# A minibinder for a Sphingomonadales PRC-barrel protein

An aspartate sits in a loop just beyond one of the target's strands, offering a negative charge beside a largely hydrophobic patch. The target is a PRC-barrel domain-containing protein from Sphingomonadales, and the binder has 77 residues. All structures here are computed, so every effect on binding is a prediction rather than a measurement.

Target sequence: MDATAASDEARETLQTFMSARVDNVLVYDTDGSKLGSLYSVQIDRPSGRVEYAVLSFGGFLGLGQSFHPVPFRALSVNEKRGGYTVNIGKQMLQGGPSYRPDTAPSWDASYARRISDYYGGMG

Starting binder: NKNPDSFVLIFEGKKKGEKKAILLPFPKNEEDEKAIRKKMEKNKEKIKKYKKEGEIKIAGASPKVAEIIKKILKELE

That aspartate is target D23, which initially meets binder K20, K46 and Y50. The binder's second strand pairs with the target's backbone at R21, while binder L23 rests against target V22, V41, F72 and Y84. Each candidate is made from the template, the best design so far, and compared with it.

## The paired strand and surrounding loops

The first candidate combines K to L at position 2 with K to A at position 20, and predicted affinity is lower. L2 only grazes target R73, S76 and N87, where the lysine had no lasting contact. A20 gives up the salt bridge to target D23, a plausible cause, although the two substitutions are not separated.

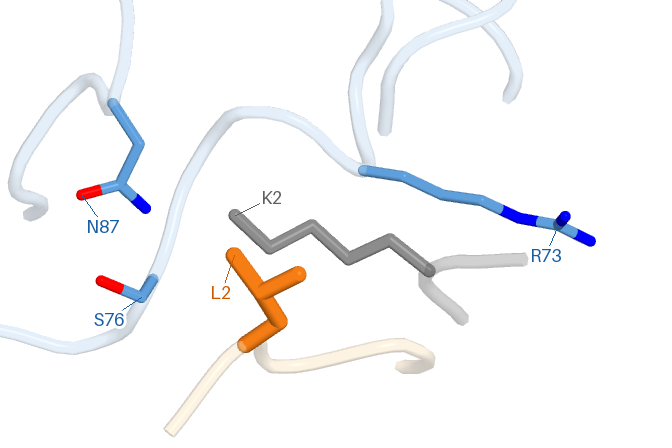
K to L at position 2 near target R73, S76 and N87, with the old side chain gray, the new one orange and target residues blue. Here and below, any dashes link polar atoms that lie close in one sampled model; the discussion ignores those that don't recur across predictions.

With A to L at position 59, the modelled interface improves. The alanine in this binder loop hardly reaches target I43 and G48, whereas leucine packs against both. The added nonpolar contact appears to outweigh two losses, binder S6's hydrogen bond to target Y84 and binder L23's contact with target V22. This candidate becomes the template.

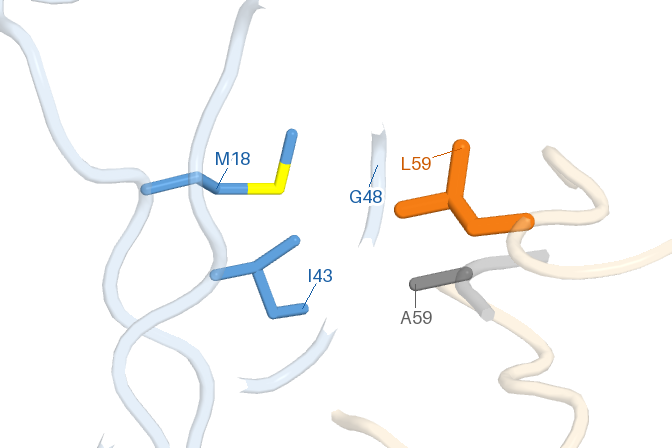
A to L at position 59, with target M18, I43 and G48.

P to K at position 27 leaves predicted affinity about the same. The lysine forms a salt bridge to target E79 where proline had no regular partner, but binder E18 loses its bridge to target R21. The two effects may cancel, and the template stays.

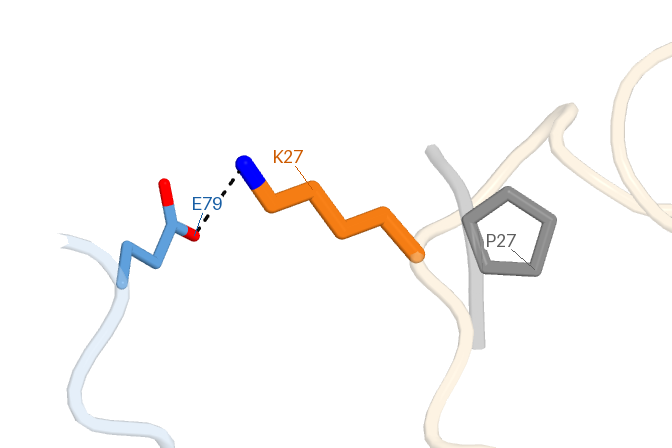
P to K at position 27, with target E79.

After D to I at position 5, the modelled interaction gets weaker. Neither the template's aspartate nor the isoleucine holds a steady contact with the target, and binder L59 even gains one with target M18. The contacts do not explain the decline.

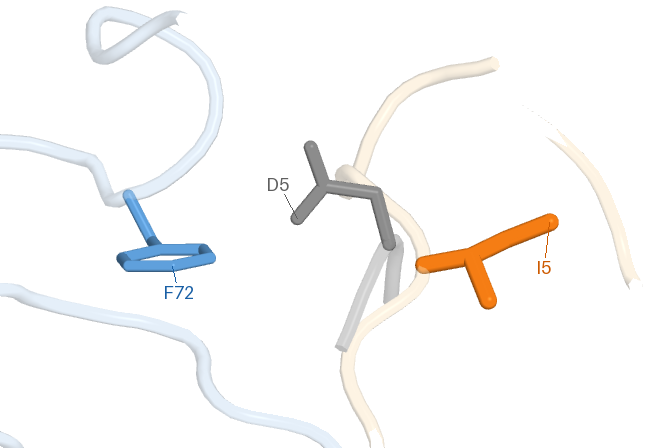
D to I at position 5, with target F72.

K to Y at position 20 makes the modelled interface deteriorate sharply. Tyrosine lies against target R21 and D23 but cannot replace the lysine's salt bridge to D23. Together with the earlier alanine, this suggests that position 20 needs a positive charge more than it needs contact area.

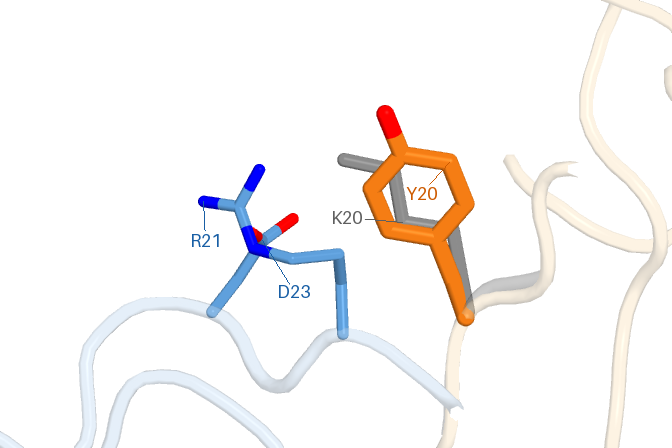
K to Y at position 20, with target R21 and D23.

## The N-terminal segment and strand contacts

Pairing D to N at position 5 with V to P at position 8 gives a candidate that is inferior by the score. N5 gains contact with target V77, and P8 presses on target I43 and V50, which valine only brushed. The pose shifts, however: binder S6 gains target F72 and Y84, while binder P25 leaves target V77 and binder L59 leaves target I43. Neither substitution can be blamed individually.

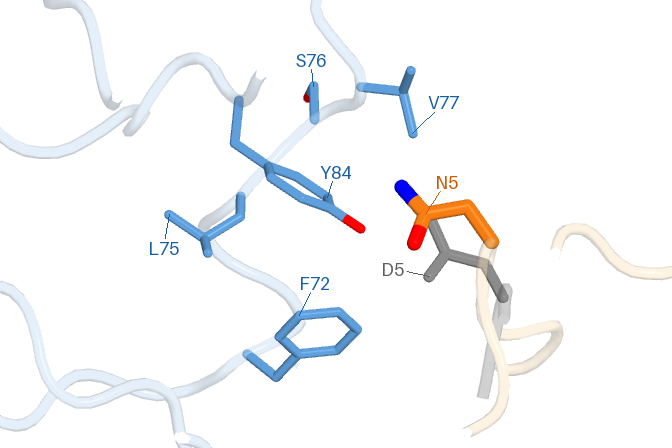
D to N at position 5, with target F72, L75, S76, V77 and Y84.

Predicted affinity is lower with N to D at position 1. Neither residue engages the target consistently, and the only contact change is a gain, binder N3 against target R73. The reason for the loss is unclear.

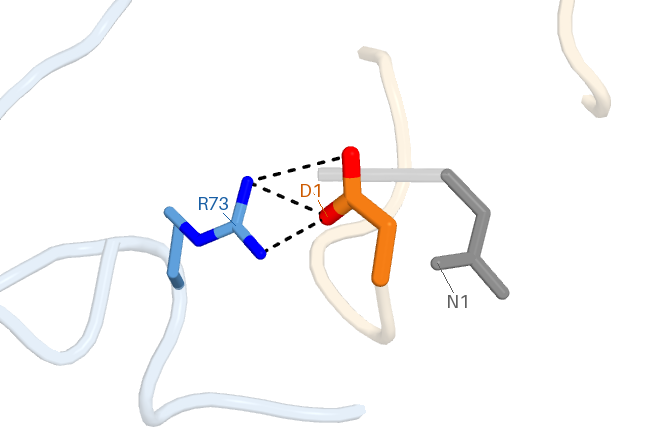
N to D at position 1, with target R73.

The candidate with P to Y at position 4 and K to R at position 19 is about level with the template by the score. Unlike proline, Y4 reaches target V77 and E79, hydrogen bonding to the latter. R19 adds a hydrogen bond to the backbone of target S19 but lacks the lysine's salt bridge to target E12, and binder E18 loses its bridge to target R21. Gains and losses seem to balance, and neither substitution is kept.

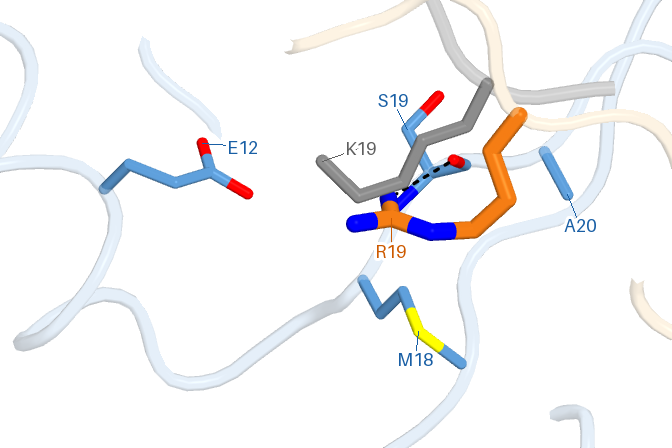
K to R at position 19, with target E12, M18, S19 and A20.

With K to E at position 19 and Y to F at position 50, the modelled interaction gets much weaker. E19 keeps the backbone pairing but loses target E12 and M18, and F50 lacks the hydroxyl that bonded to target D23. The pose shifts, and binder K20 and K46 also release D23. Losing all three partners of that aspartate probably matters, whichever substitution is responsible.

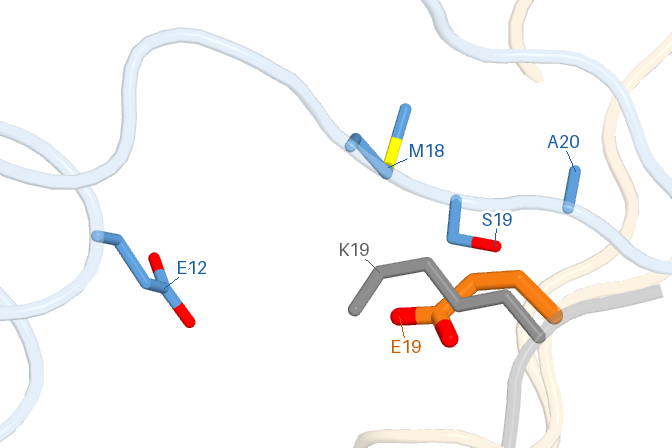
K to E at position 19, with target E12, M18, S19 and A20.

When V to P at position 8 accompanies K to R at position 19, predicted affinity is higher. P8 sits more closely on target I43 and V50 than valine did. R19 bonds to the backbone of target S19 and this time retains the salt bridge to target E12. Binder D5 gains target Y84, and binder S6 forms a backbone hydrogen bond with target V50, although binder I10, E18 and P25 each lose a contact. Both substitutions have appeared in other pairs without benefit, so the credit belongs to the combination, which becomes the template.

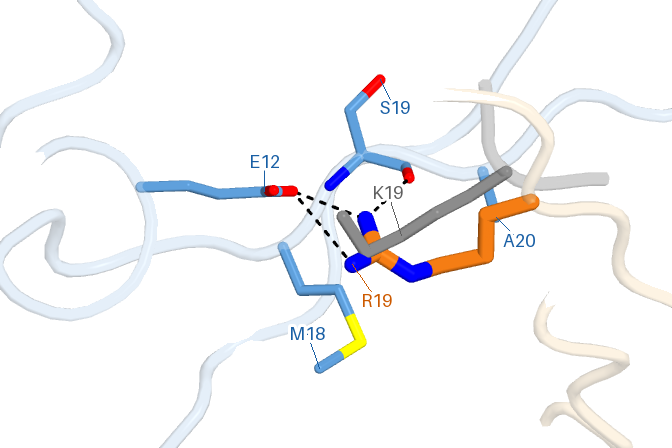
K to R at position 19, with target E12, M18, S19 and A20.

## The binder helix facing target D23

N to D at position 1 together with Y to R at position 50 is far inferior by the score. D1 again finds no partner, while R50 replaces the tyrosine's hydrogen bond to target D23 with a salt bridge. Binder D5 loses target Y84, and binder S6 loses its bond to target V50. The pair leaves each substitution's share uncertain.

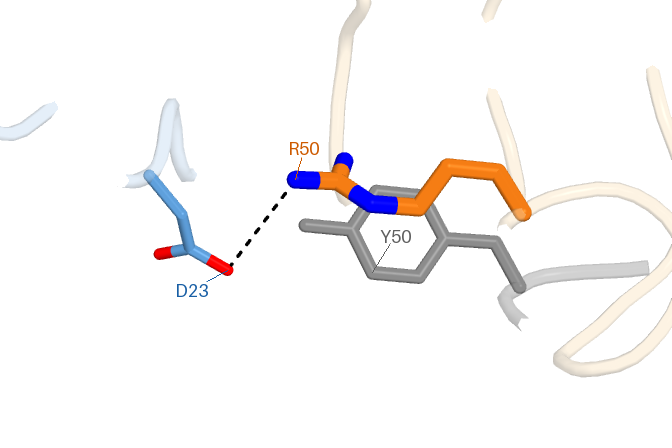
Y to R at position 50, with target D23.

The modelled interface deteriorates greatly with K to N at position 46 and Y to M at position 50. K46 lay against target D23 and bonded to its backbone, and Y50 supplied another hydrogen bond to that residue. Neither replacement keeps a stable contact, which likely leaves the helix poorly anchored.

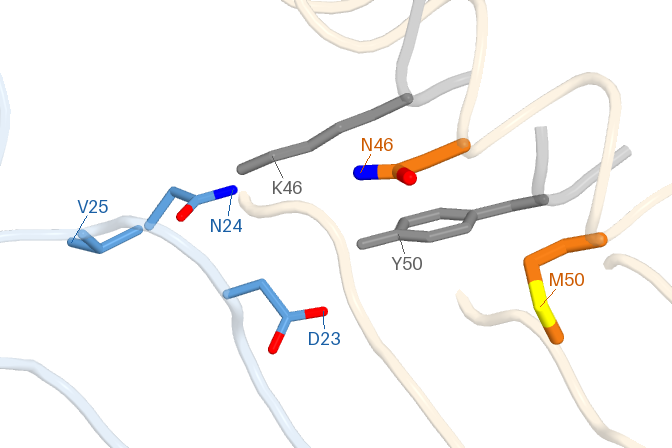
K to N at position 46 and Y to M at position 50, with target D23, N24 and V25.

Combining K to L at position 39 with K to R at position 46 makes predicted affinity much lower. L39 gives up only a faint contact with target Y84. R46 keeps the charge but merely skims target D23 and N24, without the backbone hydrogen bond. Lysine's geometry may be what suits this spot, though position 46 is not tested alone.

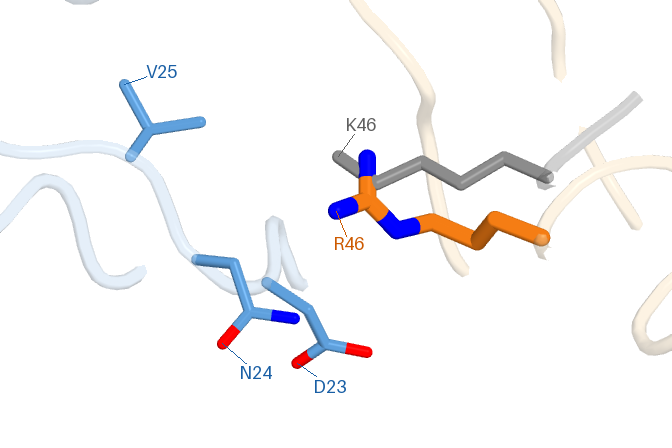
K to R at position 46, with target D23, N24 and V25.

## The two binder strands and the adjacent helix

P to Y at position 8 makes the modelled interaction much weaker. Tyrosine keeps target V50 but loses target I43, and the nearby links from binder D5 to target Y84 and binder S6 to target V50 disappear. The large ring probably fits this surface less well than compact proline.

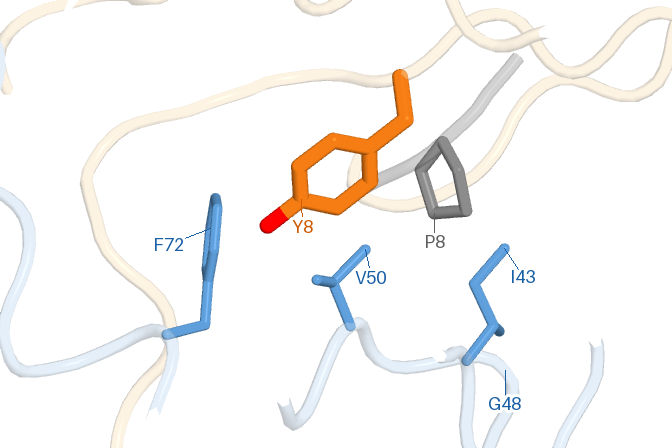
P to Y at position 8, with target I43, G48, V50 and F72.

With R to N at position 19 and K to R at position 20, the modelled interaction is essentially unchanged, and the template stays. N19 retains the contacts with target M18 through R21, shedding both the bridge to target E12 and the like charge near target R45. R20 preserves the bridge to target D23 and lies against the positively charged target R21. Charge thus seems more dispensable at position 19 than at position 20.

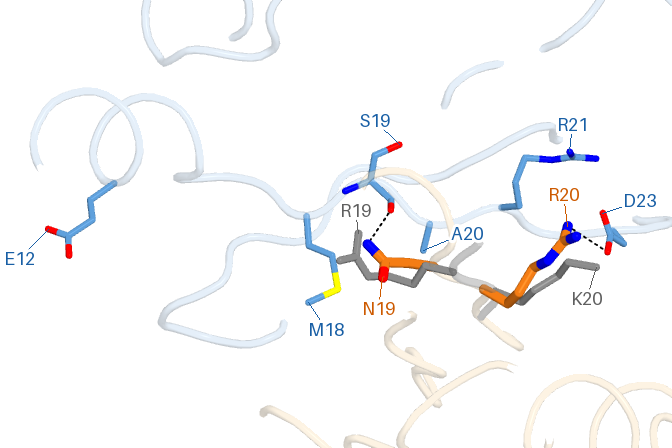
R to N at position 19 and K to R at position 20, with target E12, M18, S19, A20, R21 and D23.

On its own, Y to R at position 50 gives much lower predicted affinity. Arginine again trades the hydrogen bond to target D23 for a salt bridge, and binder D5 and S6 exchange their partners for target V77 and Y84, respectively. This substitution is therefore enough for a large decline without any change at position 1.

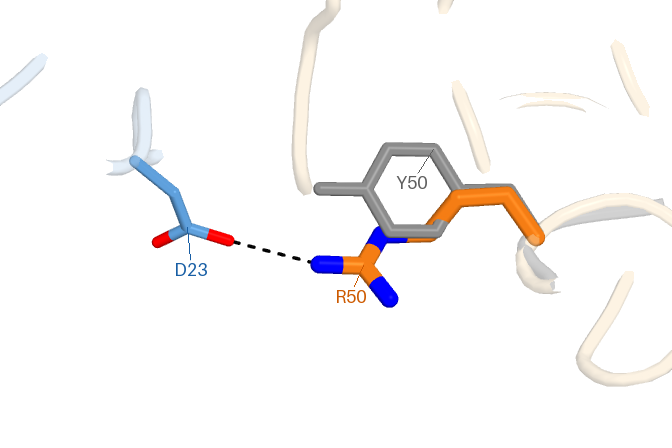
Y to R at position 50, with target D23.

For Y to K at position 50, the modelled interface deteriorates severely. Lysine also bridges to target D23, and binder D5 and S6 again lose their template contacts. Considering F, M, R and K together, the site seems to prefer a hydrogen-bond donor held on a rigid ring.

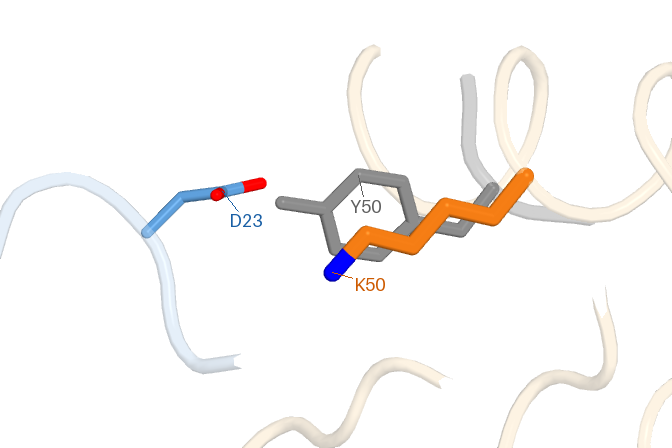
Y to K at position 50, with target D23.

A to W at position 21 is far inferior by the score, and no reliable bound pose emerges. Binder A21 pairs with target R21 through the backbone. Tryptophan may be too bulky to let the strands meet, but its contacts cannot be assessed.

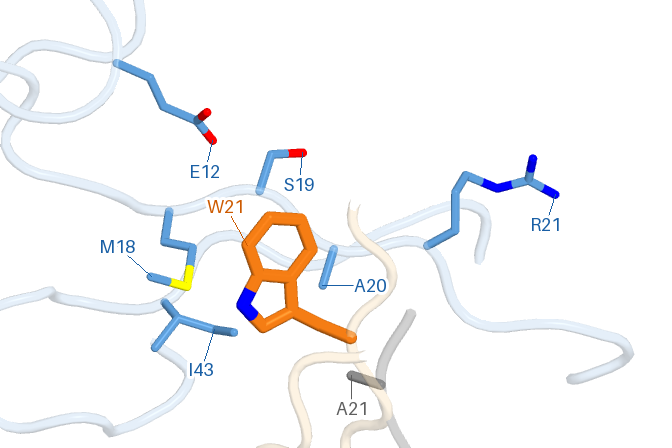
A to W at position 21 laid onto the template's pose, with target E12, M18, S19, A20, R21 and I43.

## What the target wants from a binder

The best design carries A to L at position 59, V to P at position 8 and K to R at position 19. It is superior to the start by the score, and its interface is predicted with confidence.

Final binder: NKNPDSFPLIFEGKKKGERKAILLPFPKNEEDEKAIRKKMEKNKEKIKKYKKEGEIKILGASPKVAEIIKKILKELE

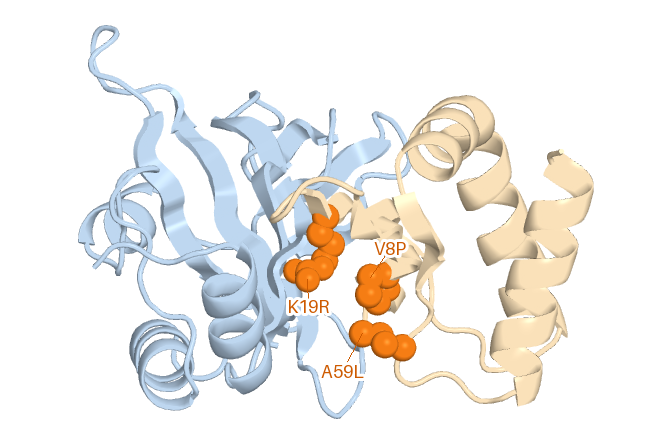
The final complex, with the target pale blue, the binder pale orange and side chains that differ from the start as orange spheres.

The predictions favor three binder partners for target D23: a positive side chain at position 20, lysine at 46 and tyrosine at 50. They also favor backbone pairing with target R21 through binder positions 19 and 21, with a small residue at 21. Position 19 is more permissive, accepting arginine or, alongside R20, asparagine.

On the hydrophobic surface, the models favor binder P8 against target I43 and V50 when paired with R19, and leucine at 59, which ends up against target M18. Binder I10 and L23 also pack here in the final model, but neither is varied.

The predictions argue against bulky aromatics at binder positions 8, 20 and 21, and against trading binder Y50's hydrogen bond for a salt bridge. New contacts with target E79 bring no predicted gain in the candidates tried.